The target was an esterase from Actinomycetota.

Target sequence: MTTWMPNGVGGFDDEIGLTYLDVTPDGAKAQLTIDARHLQPHGIVHGGVYCAIVESVASMSAAAWLQTKGAGSNVVGVNNNTDFLRAITAGMVTAVSTPIHRGRRQQIWLIEITDTNDKLVARGQVRLQNLPTEA

Starting nanobody (VHH), numbered sequentially along the chain: QVQLVESGGGLVQPRGSLRLSCAASGFTVSQALTSWYRQAPGKEREMVSTISMGSGRTNYSDSVKGRFTISRDNAKNTVYLHMNSLKPEDTAVYYCNALTKYGSPWGQGTQVTVSS

Modelled complex:
């Protein structure tokens, strides 16, 4: 039960079951266990699930790095390009990020998603805009 | 409601030691990237140290490496900054921050003053 924030909910990541194992300024690791919520009508994992994982992990990674610059952690994704490389129906997937570019105005992160046998299932690249802490 | 409360600041002489505490409520510190920052008058806020969620991997700025140690007590839901060999340059308001998938709260800060 989540009792944090005025809304009391963890947002979209909680709804799909995404959990973080590690977050550092240089990368993040997250996991998601596939269940019926994640399947498209023909019974394989919906590609949109991978897009959501890629987006979340990239955003968290970018926020963590931006935080080290003393400028807050406000980032927004502006492009998500995700390739779907292997159909799966069940199990746990692991997402790991690595930085491609970390600049004053923008960042680019690579996210690789693997199955329990370390086979690449999806791979995404996200470009993010760093935003001022205060509007 | 997520909150962080810093404590442990004060006046200390050069080469002295101090332990800052960052107590969290509304979330679990093991599920956050927790960082200490400091801001001296007229200067920009700078990162001092971080401790990662899960594994507890630590990082330090070059200015404090070897003198400061960050640690986490999951049972007390608290992150500490142990400051040794303090210098006048360490005088600042120290803030903790926690980056989580739900948000990035800041504490109100605790003043550390190192005087000769």
């Amino acid at each position: 039960m989540t009792t944090w924030m005025p809304n009391g909910v963890g947002g979209f990541d909680d709804e799909i079951g995404l959990t973080y194992l590690d977050v550092t300024p240089d990368g993040a690791k997250a996991q998601l266990t596939i269940d019926a919520r994640h399947l498209q009508p023909h019974g394989i994992v919906h590609g949109g699930v991978y897009c959501a994982i890629v987006e979340s992990v990239a955003s968290m990674s970018a926020a963590a790095w931006l935080q080290t610059k003393g400028a807050g952690s406000n980032v927004v994704g502006v492009n998500n390009n995700t390739d779907f490389l292997r159909a799966i129906t069940a199990g746990m997937v692991t997402a790991v990020s690595t930085p491609i570019h970390r600049g004053r105005r923008q960042q680019i992160w690579l996210i690789e998603i693997t199955d329990t046998n370390d086979k690449l299932v999806a791979r995404g690249q996200v470009r993010l805009q760093n935003l001022p802490t205060e509007a | 409601q997520v909150q962080l409360v810093e404590s442990g600041g004060g006046l200390v002489q050069p080469r002295g030691s101090l332990r800052l505490s960052c107590a969290a409520s509304g979330f679990t510190v093991s599920q956050a990237l927790t960082s200490w920052y400091r801001q001296a008058p007229g200067k920009e806020r700078e990162m001092v140290s971080t401790i990662s969620m899960g594994s507890g991997r630590t990082n330090y700025s070059d200015s404090v490496k070897g003198r400061f140690t960050i640690s986490r007590d999951n049972a007390k839901n608290t992150v500490y900054l142990h400051m040794n060999s303090l210098k006048p340059e360490d005088t600042a308001v120290y803030y903790c921050n926690a980056l989580t998938k739900y948000g990035s709260p800041w504490g109100q800060g605790t003043q550390v003053t190192v005087s000769s």

All structures and binding changes below were predicted computationally, and none was measured in the lab.

## Design 1: S52R

Predicted binding to the target was reduced after S52R. In the starting nanobody, S52 of CDR2 only grazed target D22, V23 and T24. With arginine there, the binder could not be placed with confidence, perhaps because the long, charged side chain did not fit beside this target strand. The starting design remained the parent.

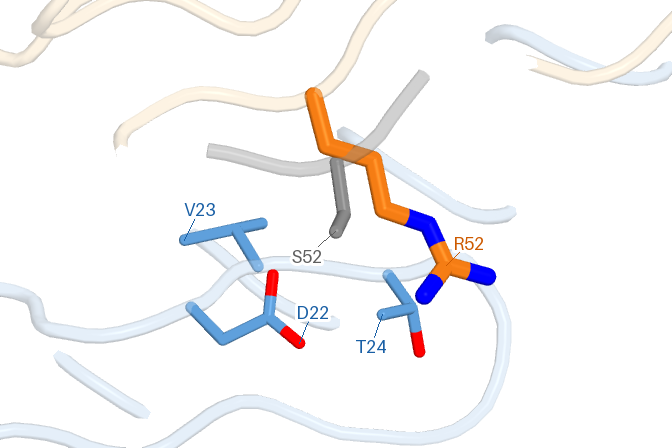
S52R near target D22, V23 and T24, with the old side chain in gray, the new one in orange and target residues in blue. Only one of the repeated predictions is pictured each time, with dashes for its possible hydrogen bonds; the text counts only contacts that most of the models share.

## Design 2: N97L

Computed affinity for the target improved after N97L. The CDR3 asparagine had hydrogen-bonded to target Q67. Leucine instead packed against Q67 and hydrogen-bonded to it through the binder backbone, while binder L33 gained contact with target T24. Glutamine has a nonpolar stem below its amide, which may explain why a hydrophobic neighbor suited it. This design became the parent.

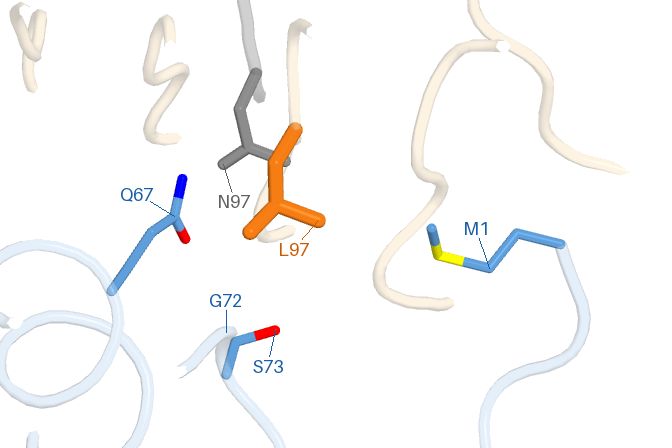
N97L with target Q67, G72 and S73.

## Design 3: S52Q

S52Q had essentially no effect on modelled binding. Glutamine rested against target T24, as the parent's serine did, although binder L33 lost its own contact with T24. This CDR2 position apparently accepted a longer neutral side chain without profiting from it. The substitution was not kept.

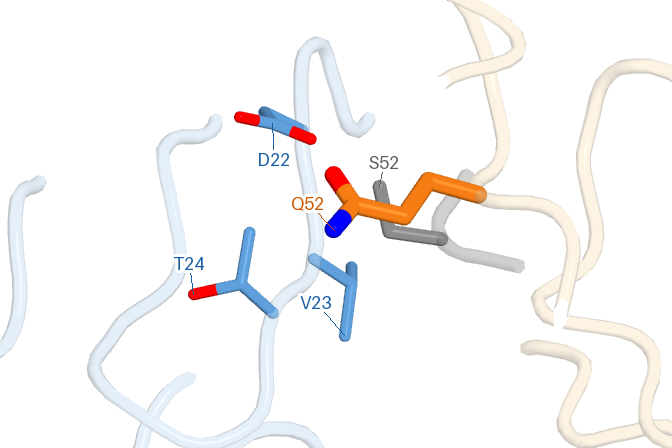
S52Q beside target D22, V23 and T24.

## Design 4: S55T

When S55T was applied to the parent, predicted binding went down. S55 in CDR2 had held target D22 with hydrogen bonds from both its backbone and its side chain, and threonine kept only the latter. Binder L33 also left target T24, and a new salt bridge from binder R57 to D22 did not compensate. Threonine's branching methyl may have disturbed the loop geometry needed for both bonds. Serine was retained.

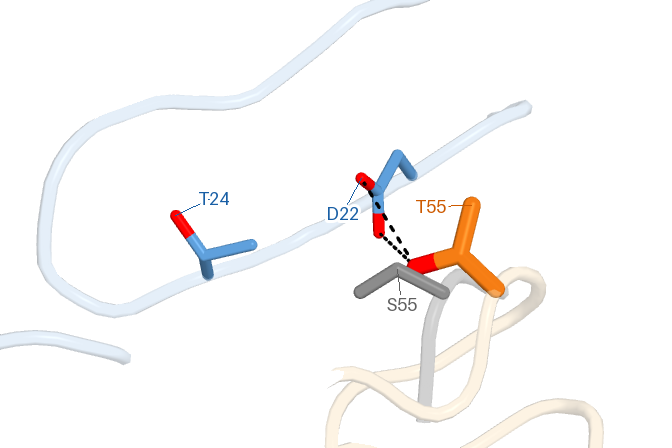
S55T with target D22 and T24.

## Design 5: S52T

S52T made computed binding no different to speak of. Threonine preserved both the hydroxyl at this CDR2 position and the packing against target T24. Elsewhere, binder Y102 gained a hydrogen bond to target D14 and binder L33 lost contact with T24, changes that may have offset each other. The parent was unchanged.

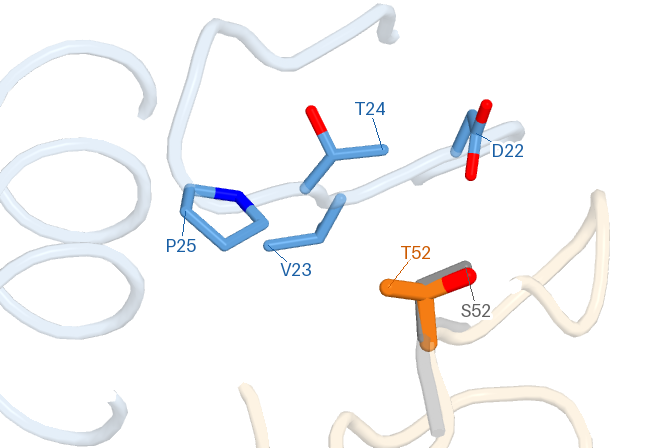
S52T alongside target D22, V23, T24 and P25.

## Design 6: L33K

With L33K engineered in, the nanobody was predicted to be a far looser partner for the target. L33 in CDR1 had nestled among target T24, P25, A64 and Q67, whereas the lysine variant had no reliable docking arrangement. Burying a charge among these uncharged residues probably cost hydration with no counter-charge in return. The substitution was dropped.

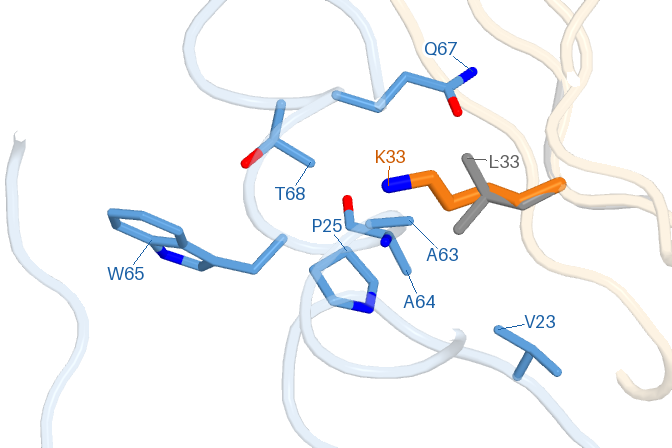
L33K, overlaid on the parent's pose, with target V23, P25, A64, Q67 and their neighbors.

## Design 7: S35E

Modelled binding to the target was sharply reduced after S35E. The small CDR1 serine had sat against target Q67 and hydrogen-bonded to it. With glutamate, the complex could not be predicted with confidence. A longer, charged side chain likely lacked room this close to the target helix. The parent kept S35.

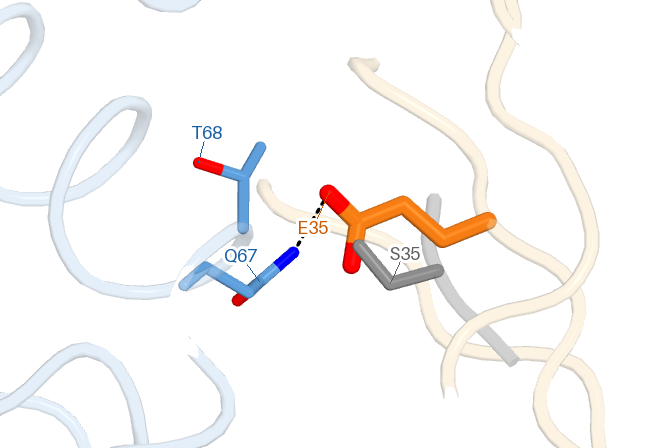
S35E next to target Q67 and T68.

## Design 8: R57T

Predicted affinity was about unchanged after R57T. The CDR2 arginine had leaned on target T24, while the shorter threonine made no consistent contact with the target. That packing therefore seemed to contribute little in this parent. The substitution was not carried forward.

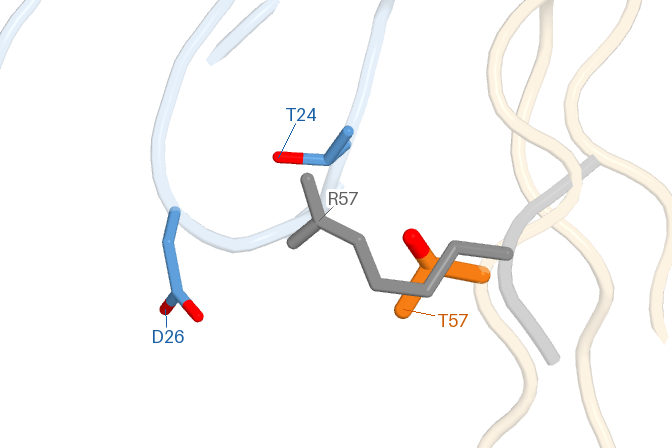
R57T with target T24 and D26.

## Design 9: G103T

G103T had no appreciable effect on computed binding. The CDR3 glycine had brushed target T3, and threonine touched target M5 and N7 just as lightly. Nearby, binder K101 gained a hydrogen bond to the backbone of target L18, and binder Y102 gained both a hydrogen bond and packing with target D14. The contacts did not explain why these additions brought no benefit. The parent stayed as it was.

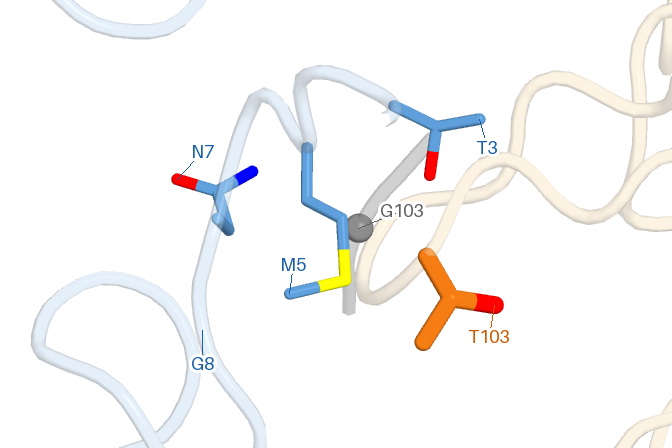
G103T near target T3, M5, N7 and G8.

## Design 10: S35L

When S35L was introduced, predicted binding fell. Leucine packed against target Q67 and T68 but gave up the serine's hydrogen bond to Q67. The binder also shifted, so that its L33 lost target T24 and its L99 lost target M60 and A63. Taken with S35E, this suggested that the CDR1 site needed a small side chain, with extra bulk displacing contacts elsewhere. S35 was retained.

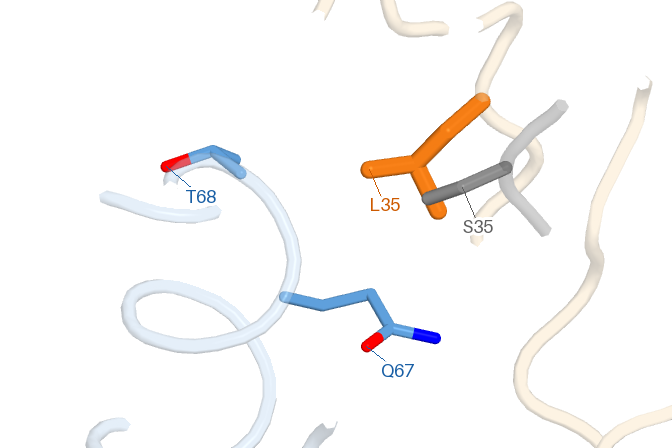
S35L next to target Q67 and T68.

## Design 11: S52R with N97L

S52R, now on the N97L parent, made modelled binding weaker. The serine had packed against target T24, and arginine again left the binder's placement uncertain. Since glutamine and threonine were tolerated here, arginine's additional length or its charge was the likely problem, even with acidic target D22 nearby. The substitution was discarded.

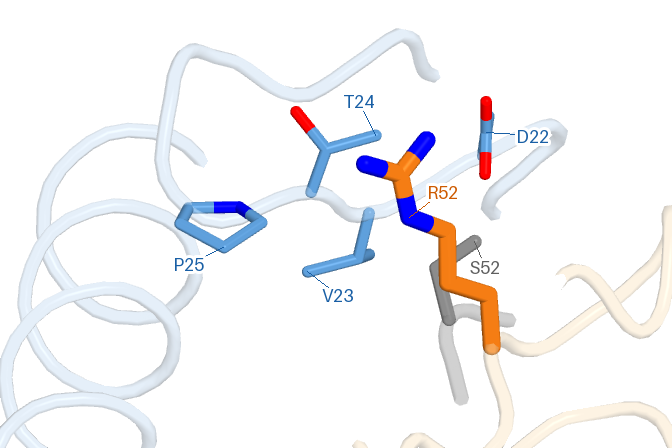
S52R beside target D22, V23, T24 and P25.

## Design 12: L99F

With L99F built in, the binder became a much looser partner in the prediction. L99 in CDR3 had lain against M60, A63 and A64 on the target helix, and no dependable binding mode emerged for phenylalanine. Both side chains are hydrophobic, so shape probably mattered: a rigid ring may not have fitted where the smaller, branched leucine did. L99 stayed.

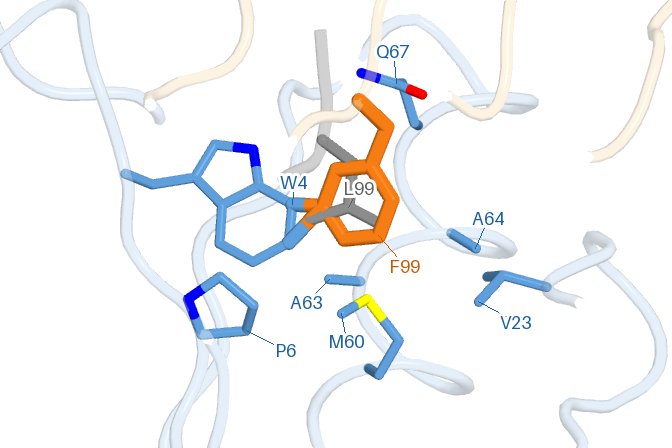
L99F with target M60, A63, A64 and surrounding residues.

## Design 13: A98S

Binding to the target was predicted to be roughly unchanged after A98S. The CDR3 alanine had only skimmed target Q67, and serine made no persistent target contact. Although it lay between two interface leucines, this position apparently offered the new hydroxyl no partner on the target. The parent kept alanine.

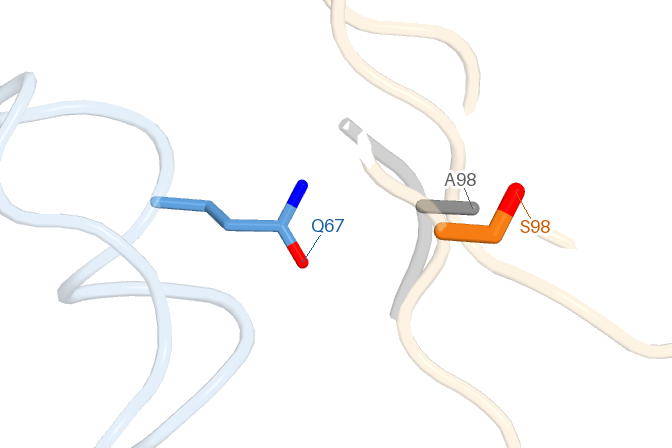
A98S near target Q67.

## Design 14: Y102P

Computed affinity was reduced after Y102P. The CDR3 tyrosine had packed on target G10, where the absence of a side chain can let a ring approach the backbone. The proline variant could not be docked reliably. Proline removed the aromatic surface and restricted the loop backbone, and either could have caused the loss. Tyrosine was retained.

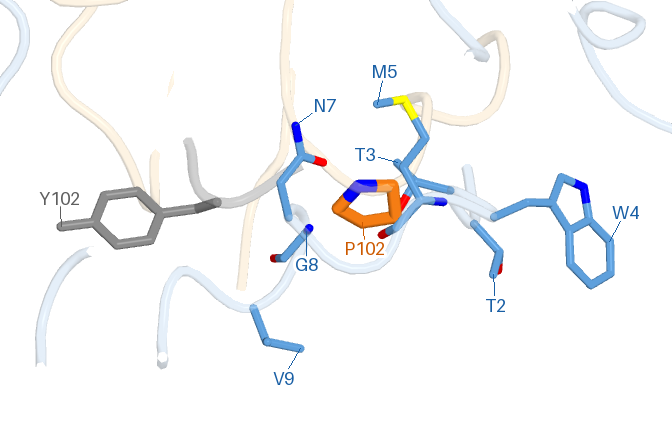
Y102P, overlaid on the parent's pose, with target residues including W4, M5, N7, G8 and V9.

## Design 15: G103S

G103S improved predicted binding. Glycine had made a glancing contact with target T3, and serine made similarly faint ones with target T2, W4 and M5. The clearer gains were elsewhere in CDR3: binder K101 hydrogen-bonded to the backbone of target L18, and binder Y102 packed against and hydrogen-bonded to target D14.

Serine may have steadied the loop. However, G103T had produced the same gains without benefit, so these contacts alone did not explain the result; possibly the unbranched serine was easier to accommodate. This design, carrying N97L and G103S, became the parent.

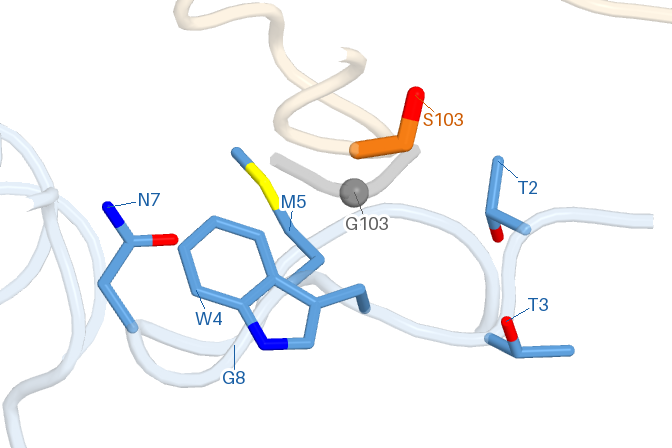
G103S near target T2, T3, W4 and M5.

## Design 16: L33F

When L33F was applied to the new parent, modelled binding went up greatly. In that parent, the CDR1 leucine packed only against target A64. Phenylalanine reached target V23, T24, P25, A64 and Q67, spanning the strand and the helix. Framework residue Y37 of the binder also gained hydrogen bonds to the backbone of target A71 and G72, along with packing on G72.

The broad ring probably filled this largely nonpolar site more completely and seated the binder better, a reading consistent with the heavy predicted loss for lysine. L33F joined N97L and G103S in the parent.

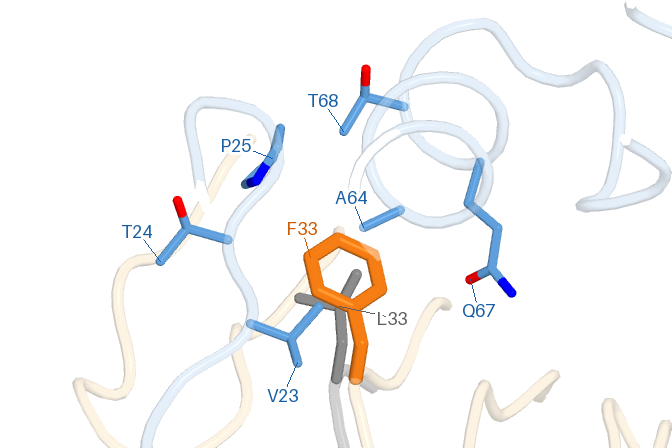
L33F among target V23, T24, P25, A64, Q67 and T68.

## Design 17: S55A

S55A made predicted binding weaker. Both hydrogen bonds from the CDR2 serine to target D22 disappeared, leaving alanine scarcely in contact. Binder M53 also lost its main-chain hydrogen bond with the backbone of target V23, and new packing of binder S103 on target W4 did not make up for these losses. Together with S55T, this suggested that a hydroxyl on an unbranched side chain held CDR2 against the target strand. Serine was kept.

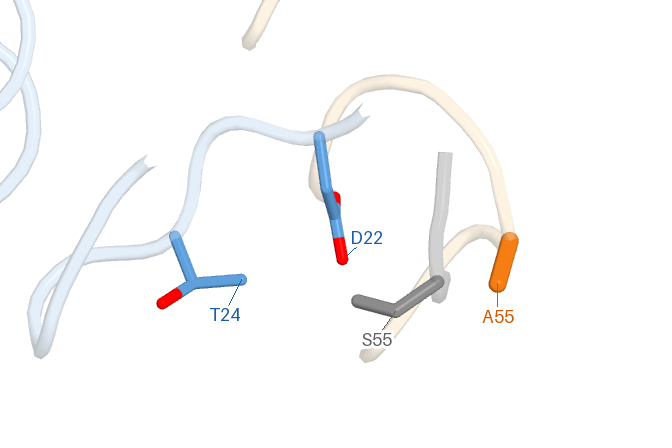
S55A with target D22 and T24.

## Design 18: T100M

With T100M engineered in, the nanobody was expected to be a far looser partner. The CDR3 threonine had lightly touched target W4 and M60, while methionine packed against target T3 and M5. The binder changed position, however, and its Y37 lost the hydrogen bonds to target A71 and G72 and the packing on G72. The longer side chain seemed to gain local contact at the expense of the overall fit. It was not adopted.

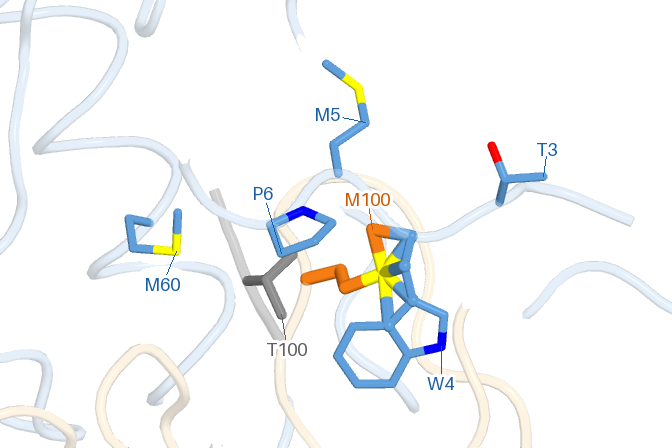
T100M near target T3, W4, M5, P6 and M60.

## Final design

The best was design 16, which combined L33F, N97L and G103S. It was predicted to bind far better than the starting nanobody, and its interface was modelled with confidence.

Final sequence: QVQLVESGGGLVQPRGSLRLSCAASGFTVSQAFTSWYRQAPGKEREMVSTISMGSGRTNYSDSVKGRFTISRDNAKNTVYLHMNSLKPEDTAVYYCLALTKYSSPWGQGTQVTVSS

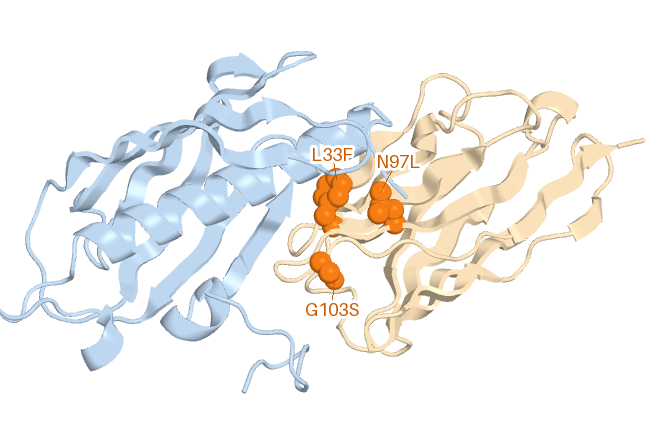
The whole final complex, with the target in pale blue, the binder in pale orange and the side chains that differ from the start as orange spheres.

## What the predictions favored

The predictions favored closely fitted hydrophobic side chains against the target helix. On the binder, this meant an aromatic ring at 33 bridging target V23–P25 and A64/Q67, leucine at 97 against target Q67, and leucine at 99 against target M60, A63 and A64. Binder M47 and T50 covered target T68, and binder Y37 bonded to the backbone of target Q67, A71 and G72, though these three binder positions were never varied.

Around that core, small polar residues were preferred: binder S35 for its hydrogen bond to target Q67, and binder S55 for its pair of bonds to target D22, next to the backbone pairing of binder M53 with target V23. In CDR3, binder K101 formed a salt bridge with target D14, the aromatic binder Y102 contacted target V9, G10 and D14, and serine did best of the residues tried at 103. Binder position 52 tolerated neutral polar replacements, and the substitutions at 57 and 98 mattered little.

The predictions argued against lysine at binder position 33, arginine at 52, larger side chains at 35, loss or branching of the serine side chain at 55, and proline at 102. Added hydrophobic bulk was favored at 33 and 97, but leucine at 35, phenylalanine at 99 and methionine at 100 each shifted or unsettled the modelled complex. New contacts appeared worthwhile only when the rest of the interface stayed seated.